# A nanobody interface on a bacterial nuclease domain

The target is a bacterial protein containing a Phage-Barnase-EndoU-ColicinE5/D-RelE like nuclease 2 domain, and the binder is a 118-residue nanobody. Every complex here is a computed model, and every outcome is a prediction rather than a measurement.

Target sequence: MILGIAHSINAVPIRLTDERWEHILDSHPELASYRETILDAIENPDYILASRRGALSAVVVLGRKAFLHVFYVEKSPRDGFILSAYLEEKMDKTKIVWRKENQEE

Starting nanobody: EVQLLESGGGEVQPGGSLRLSCAASGFDLEDKIMHWYRQAPGKQREWVSTIGGDNITTYAESVKGRFTISRDNAKNTLYLQMSSLRAEDTAVYYCARRPSGGSDEFVWGQGTLVTVKP

Co-folded model of the target and the binder:
């Protein structure tokens, strides 16, 4: 039922359910080995982007042209869940609402 | 206009090897996320392999260790090197591009048939 829980940068527990994981794999089978990476992205994003209807996208840079996007919602301070995930060659910088500061080292 | 054209299919014996090509036009293949899918007779289309940015590759469990995805940016061509072929690998193979990672739309090629004789 619940496959994992990650805490967002707002300390909200974000659930990954088996139903949502199956949805991700149906659309993006190339993410089959990324379940832990998806959960880690919620806890340690490089960027967070605004999305429609109040959803958020946690973005992790995997390479120069490799960005993992994890869509999630914070329903309350005590509950949230992952909606979907995918890989992209870029991200829309105009939607950034949070970024990790100065982790050059 | 984005177009994909597969080639290199044919008949092969079990245990044999074959290299498929996918010529891309209308965009530069370099660093783009590109996929191979296949569809066996009477079955649904099945994901085979993906190559993404920085040439990060992933494979379906059924082909891991036997198939290798690659590309030649100078020729704007995607490849699938298939080895240790089995009867269950018989299918029409398609290369595909999703224009945006969040989109359900794909650009597909016309496909190339691979037949592994039992």
């Amino acid at each position: 039922m619940i496959l994992g829980i990650a805490h967002s940068i707002n300390a909200v527990p974000i659930r990954l359910t088996d139903e949502r994981w199956e949805h991700i794999l149906d659309s993006h089978p190339e993410l089959a080995s990324y379940r832990e990476t998806i959960l880690d992205a919620i806890e340690n994003p490089d960027y967070i982007l605004a999305s429609r209807r109040g959803a958020l996208s946690a973005v992790v840079v995997l390479g120069r042209k490799a960005f993992l996007h994890v869509f999630y919602v914070e329903k309350s301070p005590r509950d949230g869940f992952i909606l979907s995930a995918y890989l992209e060659e870029k991200m829309d910088k105009t939607k950034i609402v949070w970024r990790k500061e100065n982790q050059e080292e | 206009e984005v177009q994909l054209l597969e080639s290199g299919g044919g008949e092969v014996q079990p245990g044999g090897s074959l290299r498929l090509s996918c010529a891309a036009s209308g965009f530069d293949l370099e660093d783009k996320i590109m996929h191979w899918y296949r569809q066996a007779p009477g079955k649904q289309r099945e994901w085979v392999s993906t190559i993404g940015g920085d040439n990060i590759t992933t494979y379906a469990e059924s082909v891991k260790g036997r198939f290798t995805i690659s590309r030649d940016n100078a020729k704007n061509t995607l490849y699938l090197q298939m080895s240790s072929l089995r009867a269950e690998d018989t299918a029409v193979y398609y290369c595909a591009r999703r224009p945006s990672g969040g989109s359900d739309e794909f650009v597909w090629g016309q496909g190339t048939l691979v037949t592994v004789k039992p």

Numbering is sequential along each chain, with no antibody scheme. The site joins three target segments, around Ser27 to Glu30, Gly63 to Lys65, and Leu87 to Glu89. The nanobody's CDR1 meets Lys65 and the third segment, CDR2 reaches Glu30, Gly63 and Arg64, and CDR3 spans from Ser27 to Glu89. The starting sequence is the first lead, and each design mutates the current lead.

## The CDR3 tip at target Glu88

Gly101Tyr: predicted binding deteriorates sharply versus the current lead. Binder Gly101 hydrogen-bonds through its backbone to target Glu88, while the tyrosine design has no reliable bound position. The loop may need glycine's small size or its unusual backbone freedom.

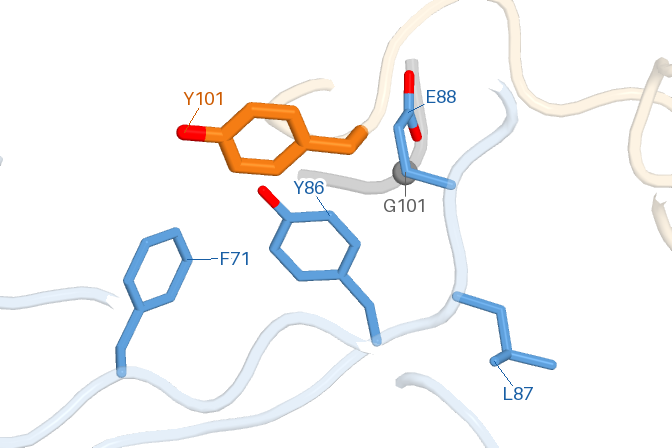
Gly101Tyr near target Phe71, Tyr86, Leu87 and Glu88, with the old residue in gray, the new side chain in orange and target residues in blue. In every panel, a dashed line is a polar contact in that particular model; a bond that most other predictions lack is treated as absent in the text.

Provided Ser100Ala + Gly101Asp is present, the binder's hold is expected to loosen greatly. Binder Ser100 only grazes target Glu88, beside the Gly101 bond, and the mutant cannot be placed with confidence. Aspartate could repel Glu88, but the effects of the two mutations are not separated.

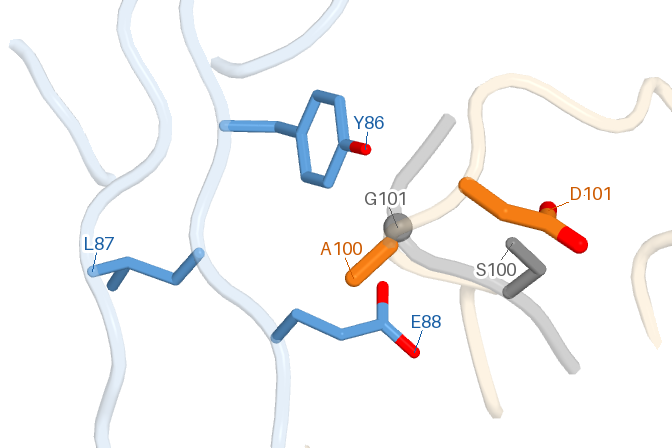
Ser100Ala + Gly101Asp laid onto the lead's pose, near target Tyr86, Leu87 and Glu88.

Due to Gly101Ser, the modelled interaction is severely undermined. Even this small, neutral side chain leaves no dependable pose in which to find the bond to target Glu88. That suggests a need for glycine itself, beyond avoiding bulk or charge.

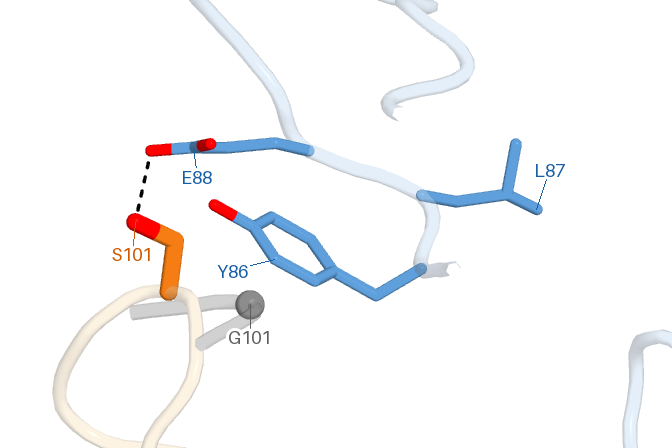
Gly101Ser beside target Tyr86, Leu87 and Glu88.

## The target's Arg64 loop and acidic residues

Lys32Ser + Asp54Glu: predicted binding improves over the current lead, and both mutations carry forward. Binder Lys32 rests against target Glu89, whereas serine only brushes Lys65 and Glu89. Glu54 keeps aspartate's contact with target Gly63 and its hydrogen bond to the Arg64 backbone. Elsewhere, binder Arg98 trades packing against target His28 for a hydrogen bond. These contacts do not reveal which mutation helps.

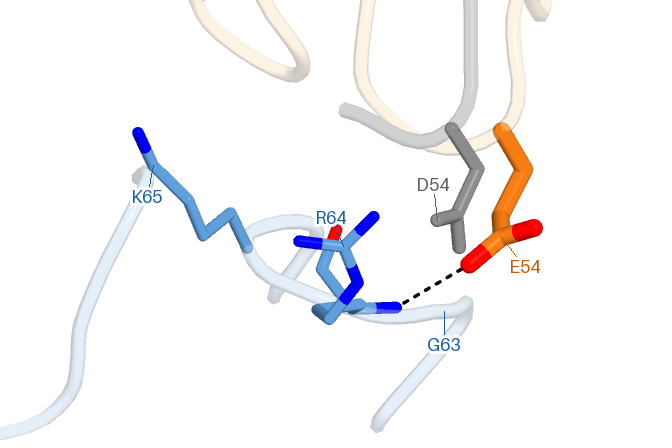
Asp54Glu beside target Gly63, Arg64 and Lys65.

With Arg97His present, the binder's hold is predicted to loosen greatly. Binder Arg97 forms a salt bridge with target Glu89, and the histidine design finds no convincing docking position. Shorter and mostly uncharged, histidine probably cannot replace that pairing.

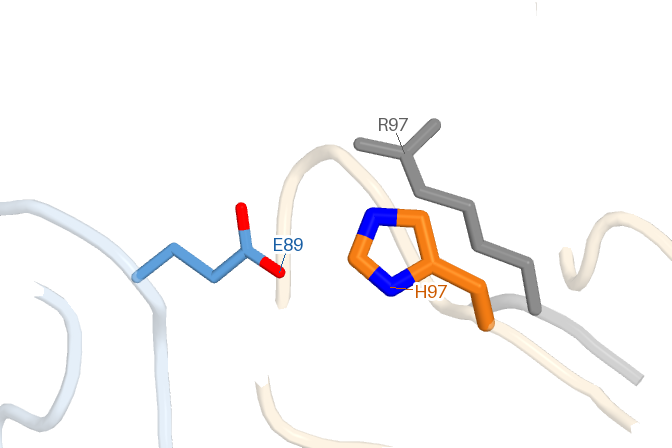
Arg97His opposite target Glu89.

Due to Thr50Asp + Arg98Glu, the computed interaction is badly undermined. In the lead, Thr50 lies against target Glu30, and Arg98 hydrogen-bonds to target His28 and the Ser27 backbone. The mutant's placement is uncertain. Adding acids near Glu30 plausibly causes repulsion, though either mutation could be responsible.

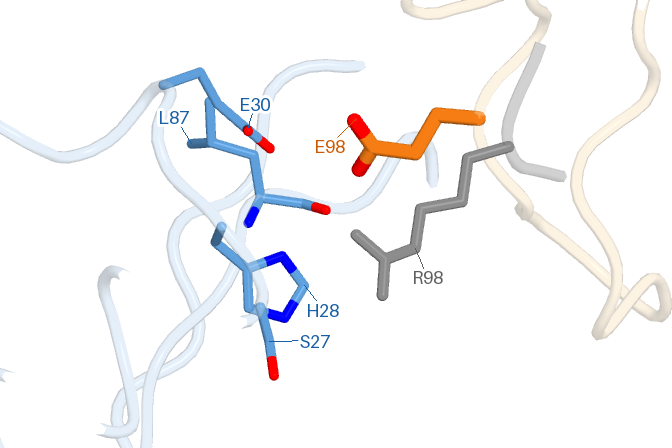
Arg98Glu laid onto the lead's pose, near target Ser27, His28, Glu30 and Leu87.

Gly53Tyr: predicted binding deteriorates versus the current lead. Binder Gly53 skims target Arg64 and Ala66, while tyrosine packs against Leu62, Gly63 and Ala66. However, binder Glu54 loses its contacts with Gly63 and the Arg64 backbone, and Ile33 loses target Glu88. The ring seems to gain its packing at its neighbours' expense.

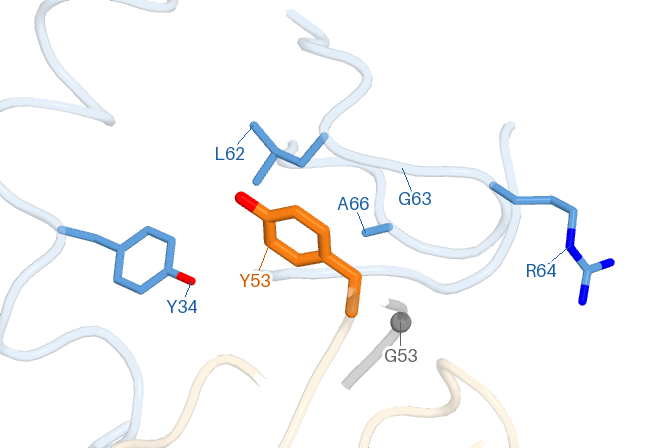
Gly53Tyr among target Tyr34, Leu62, Gly63, Arg64 and Ala66.

## The CDR loops along the target's strands and His28

Provided Ser32His + Ile33Tyr is present, the modelled hold loosens drastically. Binder Ser32 makes little contact, but Ile33 lies along target Leu87, Glu88 and Glu89, with a backbone hydrogen bond to Glu89. No trustworthy complex emerges for the mutant. The rings may crowd this close approach, although neither is tested alone.

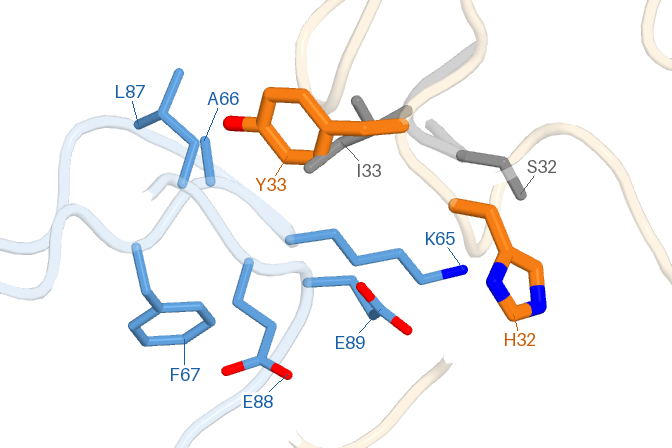
Ser32His + Ile33Tyr near target Lys65 to Phe67 and Leu87 to Glu89.

Due to Glu54Gln + Gly101Leu, the predicted interaction is severely undermined. The lead's Glu54 meets target Gly63 and Arg64, and its Gly101 backbone bonds to both His28 and Glu88. The mutant has no reliable pose. Losing glycine would fit the earlier results, but glutamine may contribute too.

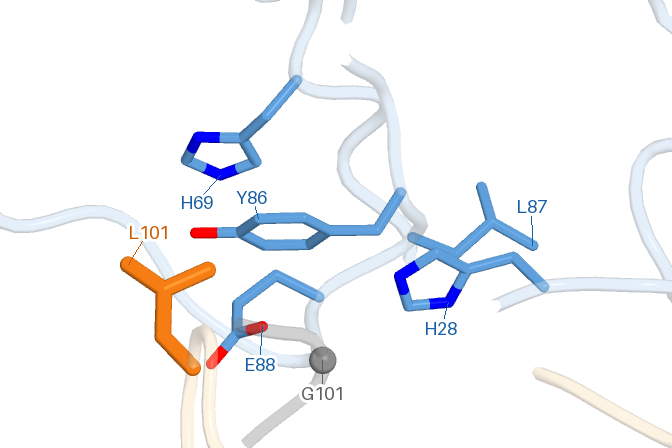
Gly101Leu laid onto the lead's pose, near target His28, His69 and Tyr86 to Glu88.

Glu54Trp + Gly102Glu: predicted binding holds about steady, and the current lead stays. Tryptophan packs against target Leu62 and Gly63 but gives up the bond to the Arg64 backbone. Binder Gly102 scarcely reaches target Tyr86 and Glu88, whereas glutamate both touches and hydrogen-bonds to Tyr86. Binder Thr58 also gains a bond to the target Glu30 backbone. Gains and losses may cancel.

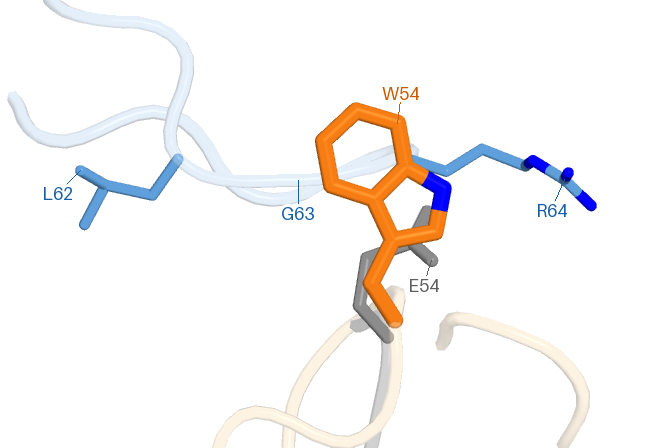
Glu54Trp beside target Leu62, Gly63 and Arg64.

With Arg98His present, the binder's hold is expected to loosen greatly. Arginine bonds to target His28 and the Ser27 backbone, while the histidine design cannot be confidently positioned. Arginine's reach and its several hydrogen-bond donors probably both matter.

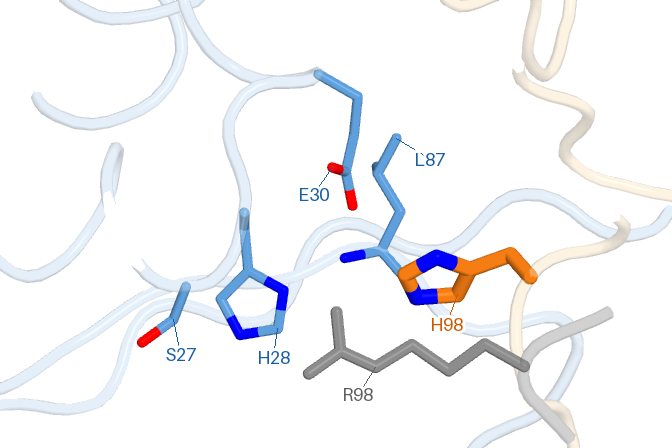
Arg98His near target Ser27, His28, Glu30 and Leu87.

## The surface around target Ala66 and Leu87

Due to Gly52Leu, the predicted interaction is strongly reinforced, and this design becomes the current lead. Binder Gly52 has no consistent target contact, whereas leucine settles against Ala66 and Leu87. Binder Glu54 loses its Gly63 packing and Arg64 bond, and Arg97 loses its salt bridge to target Glu89. Covering the nonpolar patch apparently outweighs those losses.

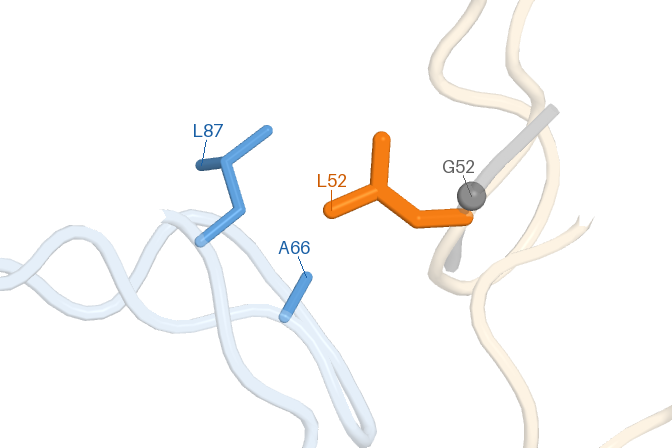
Gly52Leu beside target Ala66 and Leu87.

Ile33Phe: predicted binding deteriorates sharply versus the current lead. Phenylalanine retains target Leu87 but loses the packing against Glu88 and Glu89 and the backbone bond to Glu89. New salt bridges, from binder Asp31 to target Lys65 and binder Arg98 to target Glu30, do not compensate. Isoleucine's shape seems to matter beyond its hydrophobicity.

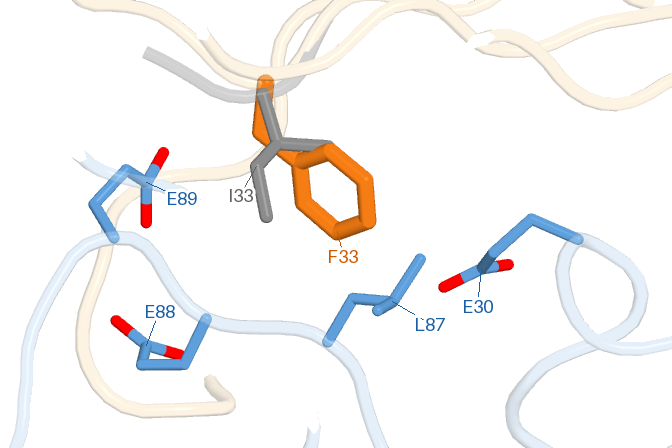
Ile33Phe near target Glu30, Leu87, Glu88 and Glu89.

Provided Leu52Arg is present, the modelled hold loosens. Arginine keeps target Ala66, reaches Leu62 and hydrogen-bonds to Tyr34, but leaves Leu87. Binder Arg97 regains its salt bridge, while binder Ile56 loses target Leu62. A compact nonpolar side chain likely suits this patch better than a long charged one.

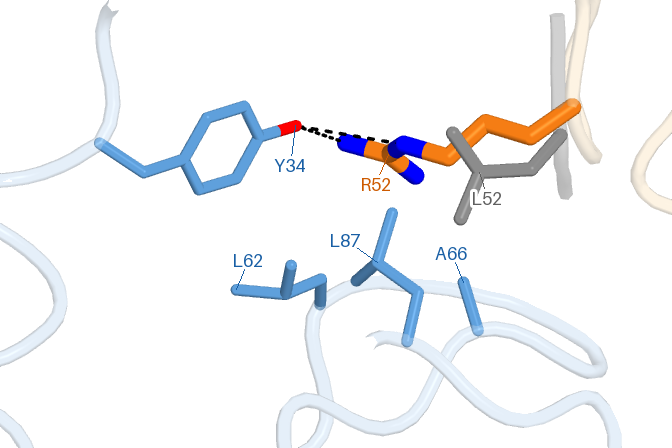
Leu52Arg among target Tyr34, Leu62, Ala66 and Leu87.

## Polar contacts at target His28, Arg64 and Glu30

Due to Arg98Ser, the computed interaction is undermined. Serine makes no lasting contact, so the bonds to target Ser27 and His28 disappear. Binder Ile33 also loses target Glu89 and Gly101 loses its Glu88 bond, although Glu54 gains packing against Arg64. Arg98 may therefore help seat the surrounding interface.

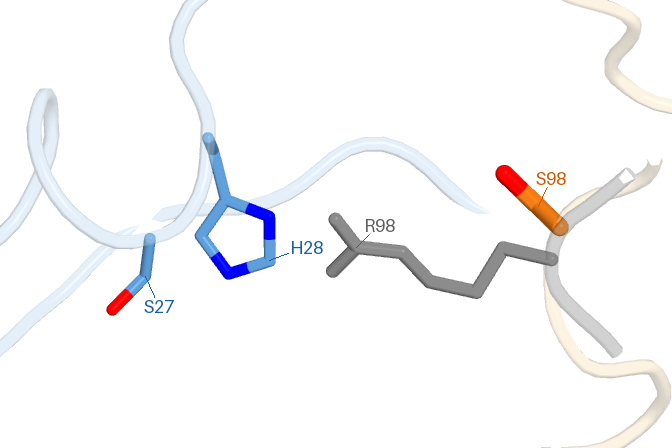
Arg98Ser opposite target Ser27 and His28.

Glu54Asp: predicted binding improves over the current lead, and this return to the starting residue is kept. Glutamate only brushes target Arg64 here. Aspartate packs against Gly63 and Arg64, bonds to the Arg64 backbone and forms a salt bridge with its side chain. Binder Asp31 gains contact with Arg64, Arg97 recovers its bridge to Glu89, and Gly101 bonds to His28. With Leu52 in place, the shorter acid appears to fit better.

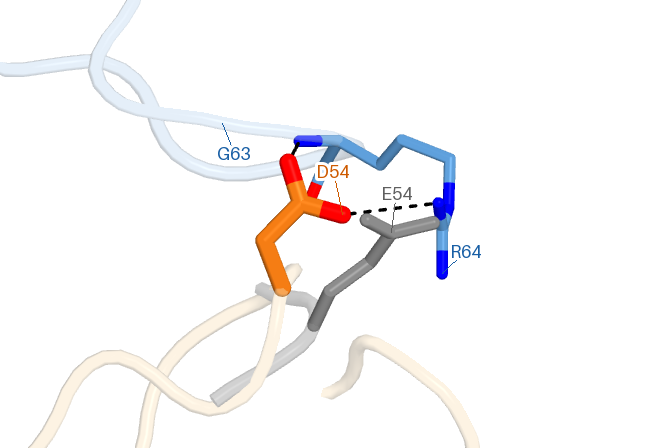
Glu54Asp beside target Gly63 and Arg64.

With Thr50Gly present, the binder's hold is predicted to loosen greatly. Threonine's packing against target Glu30 vanishes, as do the contacts from binder Asp31 to Arg64, Asp54 to Gly63 and Arg97 to Glu89. The binder's own Glu30 gains a backbone bond to target Arg64. Threonine may brace a wider area than it touches.

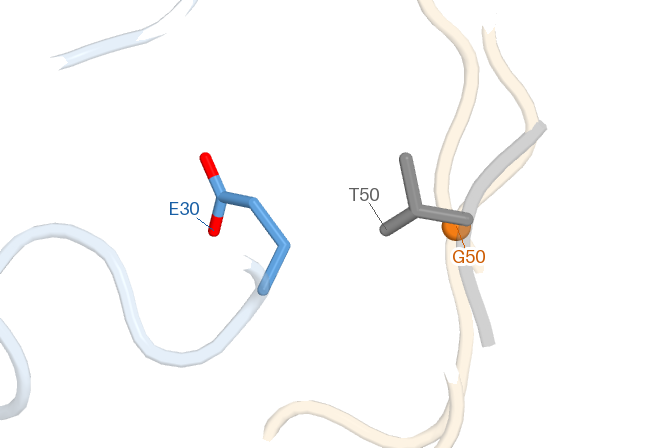
Thr50Gly opposite target Glu30.

## The whole interface

The best design carries Lys32Ser + Gly52Leu, with position 54 back at aspartate. Its predicted binding is far better than the starting nanobody's, and its interface is modelled with confidence.

Final nanobody: EVQLLESGGGEVQPGGSLRLSCAASGFDLEDSIMHWYRQAPGKQREWVSTILGDNITTYAESVKGRFTISRDNAKNTLYLQMSSLRAEDTAVYYCARRPSGGSDEFVWGQGTLVTVKP

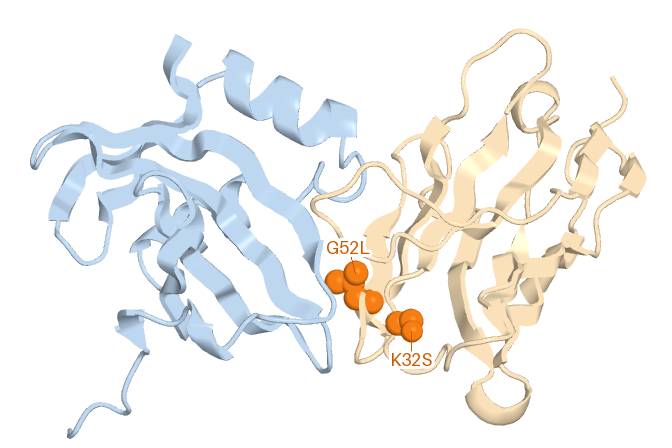
The final complex, with the target in pale blue, the binder in pale orange and side chains that differ from the start as orange spheres.

The predictions favor an aliphatic side chain at binder position 52, where leucine covers target Ala66 and Leu87. Alongside it, they favor a short acid at 54 to engage both the backbone and the charge of target Arg64. Ser32 is retained, but its own contribution is never isolated.

They also favor keeping Ile33 along target Leu87 to Glu89 and Thr50 against target Glu30. In CDR3, the preferred residues are Arg97 opposite target Glu89, Arg98 at Ser27 and His28, and glycine at 101, where the backbone makes the bonds.

The changes to avoid, by these predictions, are side chains at 101, aromatic rings at 33 or 53, arginine at 52, glycine at 50, and shorter replacements for Arg97 or Arg98. New contacts alone do not guarantee a gain: the models favor covering the nonpolar patch while keeping the backbone hydrogen bonds around it.